Side-chain changes in a minibinder against a PPC domain-containing protein

The target is a PPC domain-containing protein from Bacillota.

Target sequence: MAEFGVQRVLMGRLRRGDDILEALAGLARQHGITTGWIQLLGAVERARLAFYEQAQQVYRDFTLDEPAEILAGTGNISRLAGSDEPFVHLHLTLGDGQGRAWGGHVLEGTRVFACEYAIWVLSGPALERHPDPETGLKLWRPA

Starting minibinder: GPEEILEALFKNGIMSAQSYDYYEQQVQSRAGGDPKKRKEYYAQYVAEFAKYLKEREKRKKKRNQ

In silico complex, binder last:
């Protein structure tokens, strides 16, 4: 494990029509966020999510092509090993108009209706994602 | 080629690191090391992302009107 301090907490709102993933990556870039934790809520106009097929080690994406509540949005900001670009890793739990829940790994194509966020900006060692042969994903190294 | 195009989209900040990683994962899982399949999947994903960019530009224009 690695130890981090909380440097500051950024609170704000994304714009209607923003791609949620691109907007969060843009915030990270604009504010020089190297490592962070994200919580958010609100609503989306539509979503594009992915599920990781663990046996096949491939993502299967799907679209919720209707408005939905953001019941929970949780993510983090780190780096791919060898890159300075912020890596925003975000999952959403969404509530549709019929009370059903949908969820998954967020992809570009998830469009904001209203989104209020908190980003805990962390200070400490760099968190880098490395290829993990066991899972086929790029992950932080285990403790 | 399409692999270099995808990488350039990421390195120039047009594509997020998360999406770049997603596309790289898909190519690796579906094509492995097969050069022909890799090229085909990269081309597919460049086209997929280009479609997304066109829709994003249309939304930007509507917001500015």
């Amino acid at each position: 494990m690695a130890e981090f301090g909380v440097q500051r907490v950024l609170m704000g709102r994304l714009r209607r029509g923003d791609d949620i993933l691109e907007a969060l990556a843009g915030l990270a870039r604009q504010h020089g966020i190297t490592t962070g934790w994200i919580q958010l809520l609100g609503a989306v106009e539509r979503a594009r999510l992915a599920f990781y097929e663990q046996a096949q080690q491939v993502y299967r994406d799907f679209t919720l092509d209707e408005p939905a509540e953001i019941l929970a949005g949780t993510g983090n900001i780190s780096r791919l090993a060898g890159s300075d670009e912020p890596f925003v890793h975000l999952h959403l739990t969404l509530g549709d108009g019929q009370g059903r829940a949908w969820g998954g790994h967020v992809l570009e194509g998830t469009r904001v209706f209203a989104c209020e966020y908190a980003i805990w900006v962390l200070s400490g060692p760099a968190l880098e994602r490395h290829p993990d042969p066991e899972t086929g994903l790029k992950l932080w190294r285990p403790a | 080629g399409p692999e270099e195009i995808l990488e350039a989209l990421f390195k120039n900040g047009i594509m997020s690191a998360q999406s770049y990683d997603y596309y790289e994962q898909q190519v690796q899982s579906r094509a492995g090391g097969d050069p022909k399949k890799r090229k085909e999947y990269y081309a597919q994903y460049v086209a997929e992302f280009a479609k997304y960019l066109k829709e994003r530009e249309k939304r930007k224009k509507k917001r500015n009107q």

All structures and effects described here are predictions from a structural model, plausible but not verified by experiment.

What happens if Tyr22, in the binder's second helix, is changed to Leu?

Result: Predicted affinity decreases, so the starting design remains the template, the best design so far. Leucine reaches the same target residues, Tyr59 and Leu107, so the contacts offer no clear explanation. The broader aromatic ring may simply cover them better.

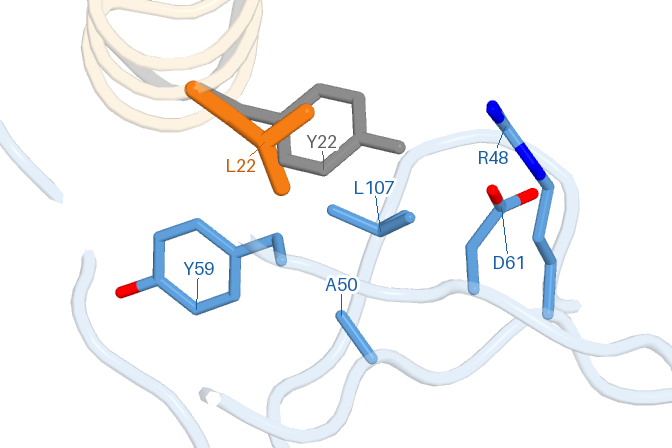
Binder Tyr22 to Leu near target Tyr59 and Leu107, with the old side chain gray, the new one orange and target residues blue. Each close-up shows one of several predicted models, with close polar atoms joined by dashes; the description keeps to bonds found in a majority of the models.

What about Arg63 to Tyr, near the end of the binder's third helix?

Result: Predicted affinity is about the same, and the template stays. Arginine forms a salt bridge with target Asp18 and a hydrogen bond to the Arg16 backbone, but sits near the like charge of Arg15. Tyrosine instead lies against target Arg16 and Gly17 and hydrogen bonds to Glu45, apparently an even trade.

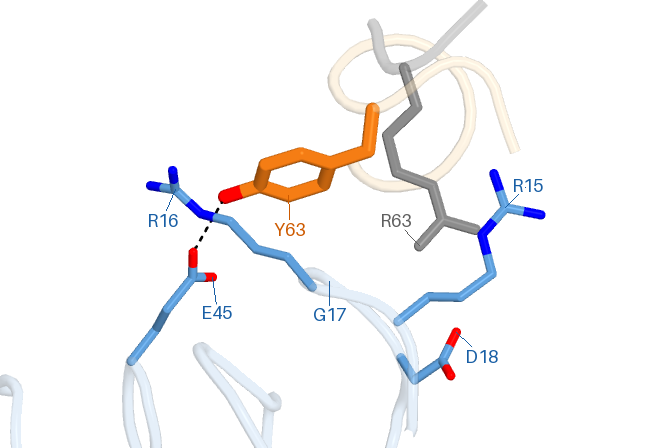
Binder Arg63 to Tyr, with target Arg16, Gly17, Asp18 and Glu45.

How does the binder respond to Gln18 to Leu, in its second helix?

Result: It is expected to bind about as well, and Gln18 is retained. Glutamine hydrogen bonds to target His105 and the Val106 backbone. Leucine cannot, but its nonpolar contact with target Phe87 and Leu107 may compensate.

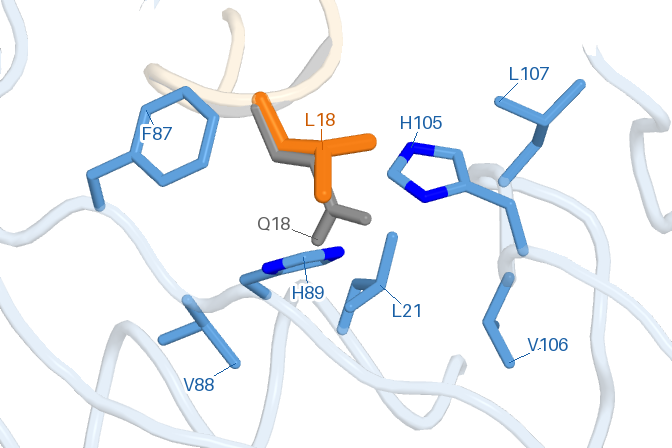
Binder Gln18 to Leu among target Phe87, His105, Val106 and Leu107.

Further along that helix, what does Gln25 to Glu do?

Result: This variant is expected to be a weaker binder and is dropped. Glutamine rests against target Tyr52 and Tyr59, hydrogen bonding to Tyr52 and the backbones of Gln57 and Gly136. Glutamate only grazes the site. It has a similar shape but no side-chain hydrogen to donate, which suggests that these backbone groups need a donor.

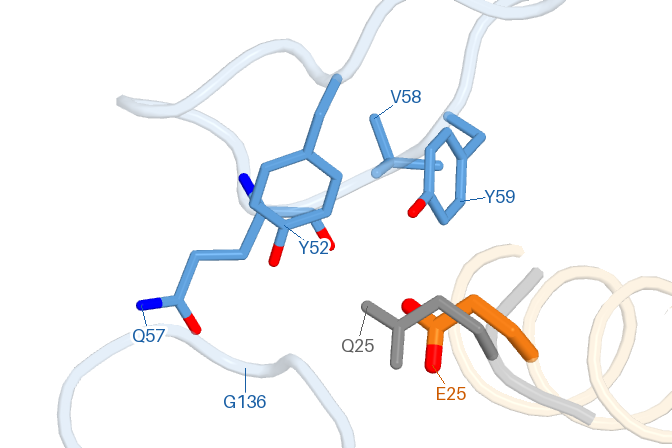
Binder Gln25 to Glu beside target Tyr52, Gln57, Tyr59 and Gly136.

In the loop between the binder's first two helices, what comes of Gly13 to Arg?

Result: Predicted affinity increases, and Arg13 enters the template. Glycine scarcely reaches the target, whereas arginine forms a salt bridge with target Glu85. That attraction seems to outweigh the nearby positive charge of target Arg29.

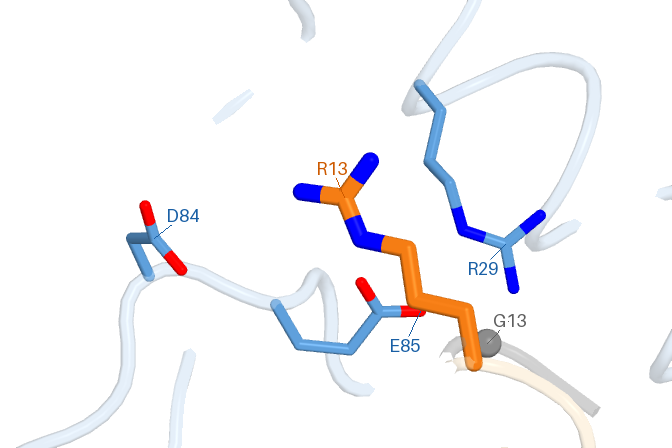
Binder Gly13 to Arg, with target Arg29 and Glu85.

What is the effect of Gln26 to Tyr, in the binder's second helix?

Result: Weaker binding is predicted, so Gln26 stays. Glutamine lies against target Tyr59 and hydrogen bonds to its backbone, while the new ring hardly meets it. Binder Gln25, Ser29 and Arg63 also lose bonds to the target backbone, and new interactions from binder Glu24 and Arg30 apparently fall short of replacing them.

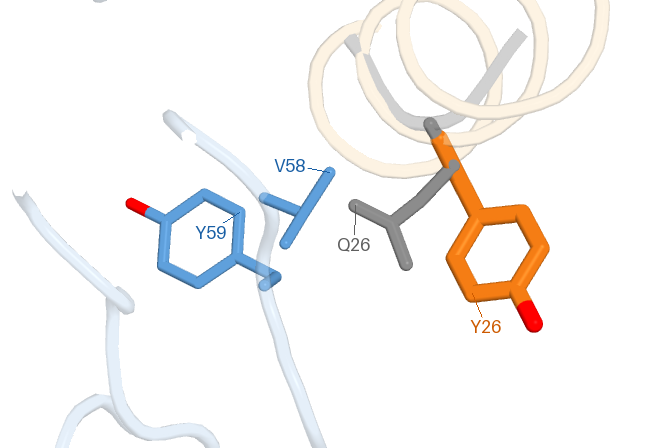
Binder Gln26 to Tyr beside target Val58 and Tyr59.

And Arg56 to Tyr, in the binder's third helix?

Result: Predicted affinity holds roughly steady, and the template is unchanged. Arginine's salt bridge to target Glu22 gives way to ring contact with target Asp19, and binder Lys60 loses its own bridge to Glu22. The contacts do not make clear why this costs so little.

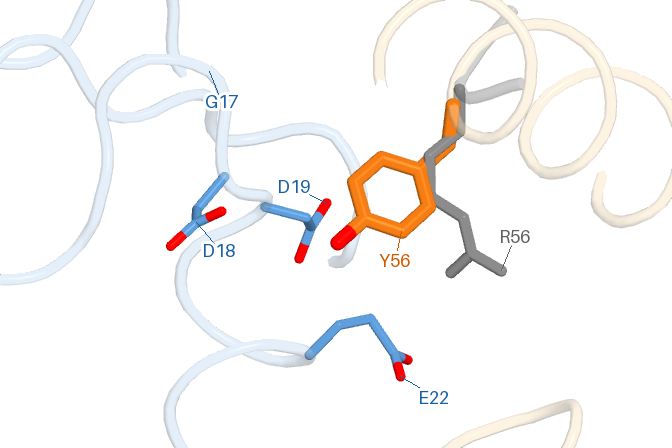
Binder Arg56 to Tyr near target Asp19 and Glu22.

What if the binder takes two changes together, Gln25 to His in the second helix and its own Tyr52 to Ile in the third?

Result: The variant is expected to be a stronger binder, and both changes join the template. Histidine, which can also donate hydrogen bonds, keeps those to the backbones of target Gln57 and Gly136. It sets its ring against target Tyr52 and Tyr59, although the hydrogen bond to that Tyr52 is lost.

Isoleucine gives up contact with target Asp19 and Gly109 but still meets Glu108. Nearby, salt bridges appear from binder Glu55 to target Arg111 and from binder Arg56 to target Glu108, while binder Glu48 approaches the like charge of target Asp61. Either change, or both, could account for the gain.

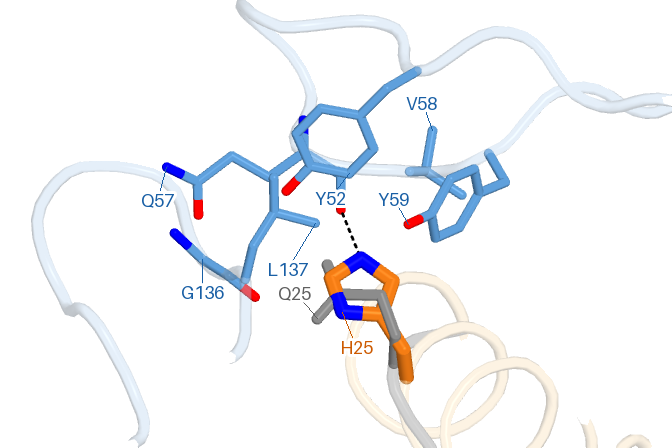
Binder Gln25 to His among target Tyr52, Gln57, Tyr59 and Gly136.

What follows from Glu55 to Asp, in the binder's third helix?

Result: There is little difference in predicted affinity, and Glu55 stays. The shorter acid loses the salt bridge to target Arg111 and finds no lasting partner. That bridge may be worth little, or its loss may be offset as binder Glu48 is no longer close to target Asp61.

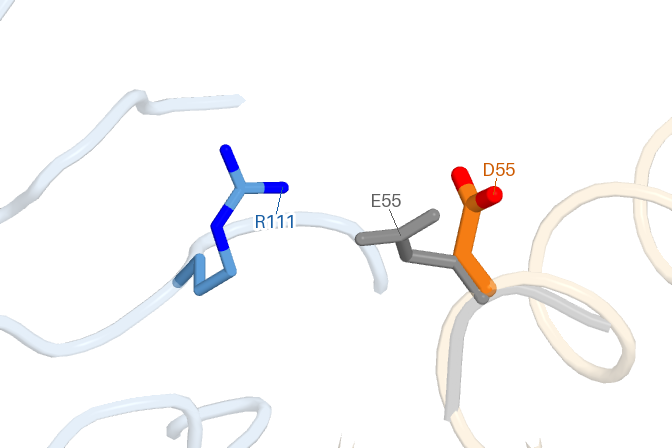
Binder Glu55 to Asp, with target Arg111.

Back in the binder's second helix, how does Gln26 to Ile fare?

Result: Predicted affinity decreases, and the change is set aside. Isoleucine still touches target Tyr59, but its side chain cannot hydrogen bond to the backbone there, and binder Arg30 loses contact with target Val58. As with tyrosine, a more hydrophobic side chain seems a poor substitute for the amide.

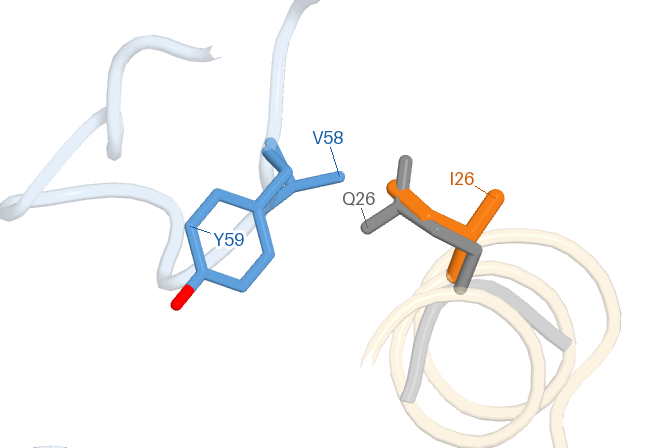
Binder Gln26 to Ile next to target Val58 and Tyr59.

What does Ala17 to Gly do at the start of that helix?

Result: A weaker binder is expected, so the template keeps Ala17. Alanine fits against target Glu85 and Phe87, while glycine exchanges those contacts for a backbone-to-backbone hydrogen bond with target Pro86. The methyl group probably matters for the fit, and glycine's flexibility may also loosen the helix.

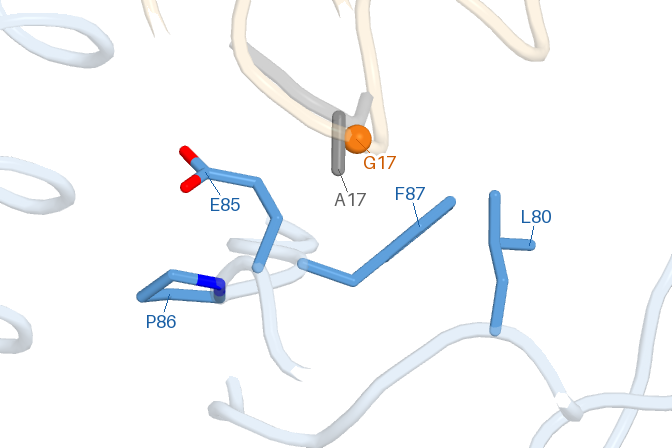
Binder Ala17 to Gly near target Glu85, Pro86 and Phe87.

In the binder's third helix, what about Arg56 to His?

Result: Predicted affinity falls, and Arg56 stays. In this template, arginine forms salt bridges with target Asp19, Glu22 and Glu108. Histidine, shorter and mostly neutral, just leans on target Asp18 and Asp19, and binder Glu55 loses its bridge to target Arg111. Arginine had fewer acidic partners when tyrosine was tolerated here, which may explain the difference.

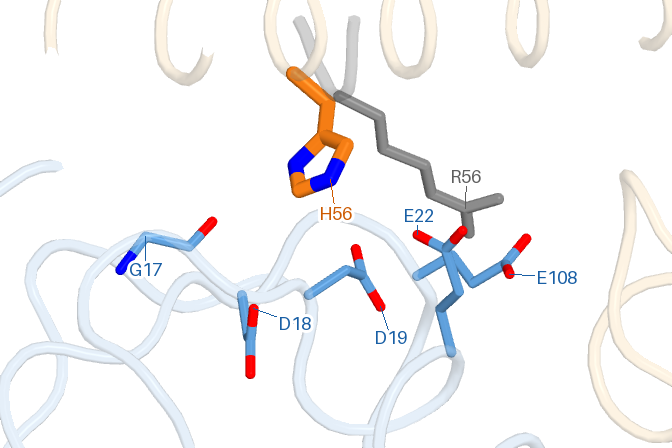
Binder Arg56 to His, with target Asp18, Asp19, Glu22 and Glu108.

How does His25 to Val, in the binder's second helix, compare with the template?

Result: It is expected to be a weaker binder and is not kept. Valine holds on to target Tyr59 but loses target Tyr52 and the backbone bonds to Gln57 and Gly136. Taken with the glutamate variant, this suggests that the position needs both reach and a hydrogen bond donor.

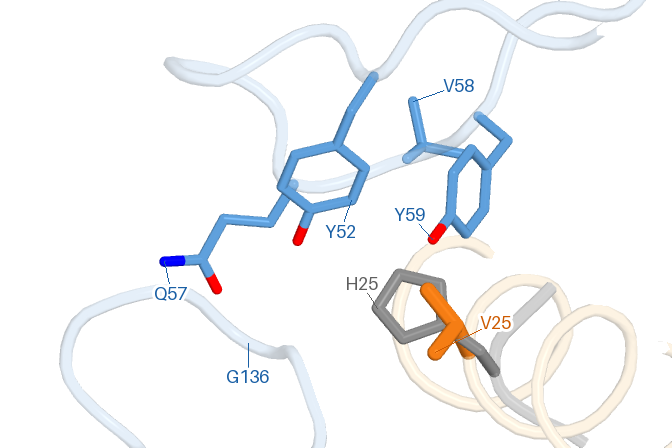
Binder His25 to Val beside target Tyr52, Gln57, Tyr59 and Gly136.

What happens with Arg13 to Lys, in the binder's loop?

Result: Predicted affinity is essentially unchanged, and Arg13 remains. Lysine no longer touches target Arg29 but preserves the salt bridge to target Glu85. A positive charge within reach of that acid appears to be what counts.

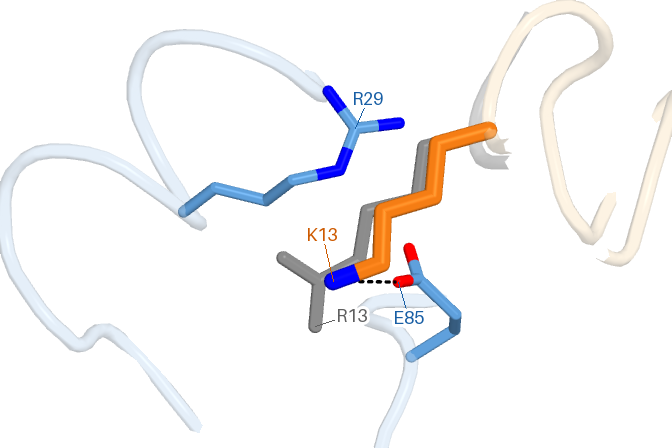
Binder Arg13 to Lys near target Arg29 and Glu85.

What of Gln26 to Asn in the binder's second helix, paired with Arg63 to Lys in the third?

Result: The pair lowers predicted affinity, and neither is adopted. Asparagine keeps both the contact with target Tyr59 and the bond to its backbone. Lysine keeps the salt bridge to target Asp18 but loses contact with Arg15 and the Arg16 backbone. Those losses or a poorer fit of the shorter amide could be responsible, and this variant cannot separate them.

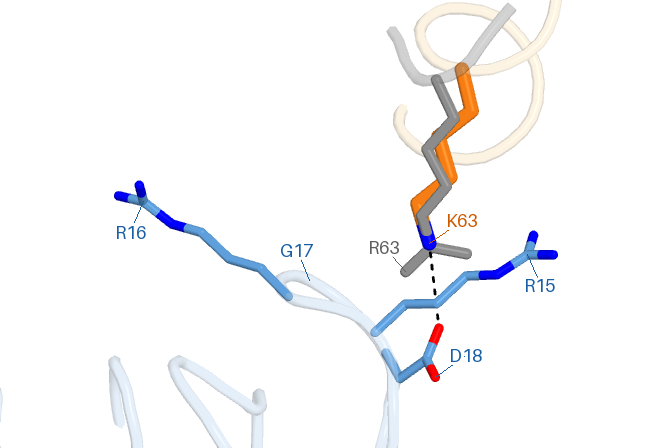
Binder Arg63 to Lys, with target Arg15, Arg16 and Asp18.

Within the binder's third helix, what do Ile52 to Val and Lys60 to Ser do together?

Result: The variant is expected to bind more weakly, leaving the template as it is. Valine still meets target Glu108 and adds Gly109, while serine has no stable contact to replace lysine's salt bridge with target Glu22. The missing bridge is a plausible cause, though the smaller side chain at binder position 52 may contribute.

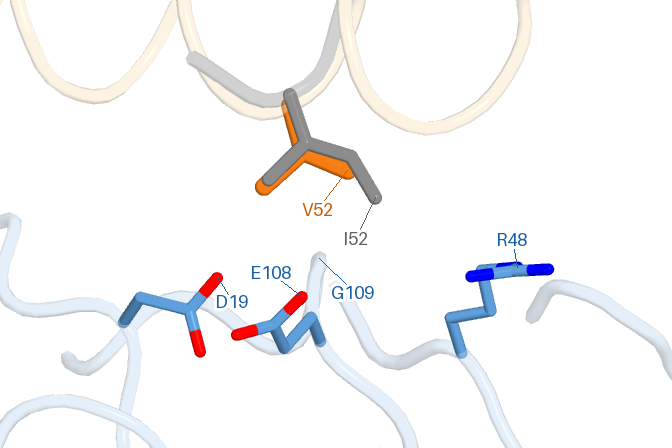
Binder Ile52 to Val near target Glu108 and Gly109.

And Ser19 to Lys in the binder's second helix, combined with Arg63 to His in the third?

Result: Predicted affinity decreases sharply, and both are discarded. Serine hydrogen bonds to target Glu108. Lysine touches that acid without forming a salt bridge and brings its charge close to target Arg48, while binder Phe49 and Ile52 lose contact with Glu108. Histidine gives up arginine's bonds and only brushes target Arg16 and Gly17. Since tyrosine was tolerated at binder position 63, crowding and repulsion from Lys19 are reasonable suspects, but neither change is tested alone.

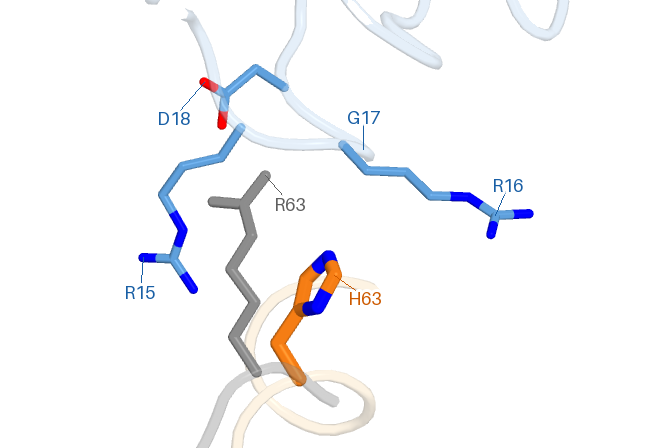
Binder Arg63 to His beside target Arg15, Arg16, Gly17 and Asp18.

What is the effect of Ser16 to Val, in the loop just before the binder's second helix?

Result: This variant is expected to be a stronger binder and becomes the template. Serine offers only a hydrogen bond to target Glu108. Valine bonds to that residue through its own backbone and nestles against target Leu21, Glu22, Ala25 and Glu108, while binder Ile52 gains contact with target Gly109. Covering this partly nonpolar patch while keeping a polar link probably explains the gain.

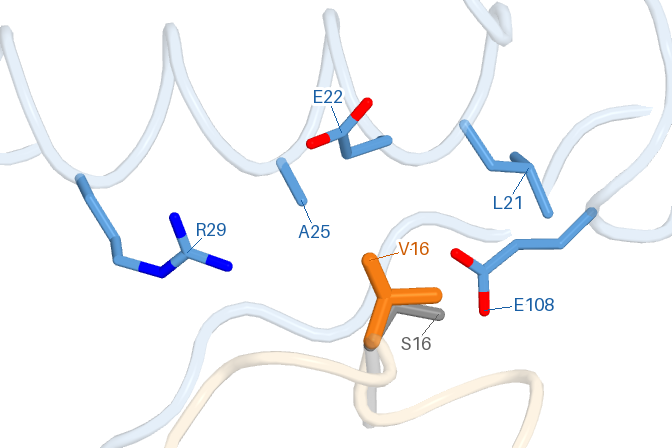
Binder Ser16 to Val among target Leu21, Glu22, Ala25 and Glu108.

That variant is the best design overall. It carries Gly13 to Arg, Ser16 to Val, Gln25 to His and Tyr52 to Ile, and is expected to be a far stronger binder than the starting design, with a confidently modelled interface.

Final sequence: GPEEILEALFKNRIMVAQSYDYYEHQVQSRAGGDPKKRKEYYAQYVAEFAKILKEREKRKKKRNQ

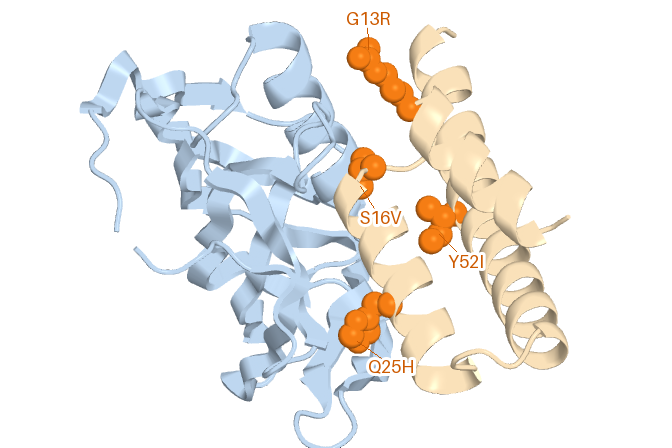
The whole final complex, with the target pale blue, the binder pale orange and side chains that differ from the start as orange spheres.

What, then, does this target want from a binder? Along the binder's second helix, the predictions favor side chains that lie against the target's aromatic rings and, where they can, hydrogen bond to its backbone. That means a donor with reach at position 25, such as His or Gln, along with Gln at 26, Tyr at 22 and Ala at 17. In the preceding loop, they favor a positive charge at 13 for target Glu85 and a compact nonpolar Val at 16 for the patch around target Leu21 and Ala25.

On the third helix, the favored design sets Ile52 against target Glu108 and presents Arg56 and Lys60 to the acidic surface around target Glu22, although the evidence for Ile52 and Lys60 comes from paired changes. Binder positions 18, 55 and 63 each tolerate a substitution with little predicted effect.

The predictions argue against Gly at binder position 17, Leu at 22, Glu or Val at 25, Tyr or Ile at 26, and His at 56. More tentatively, they favor keeping a small hydrogen bonding Ser at 19 over placing a long, positive side chain beside target Arg48.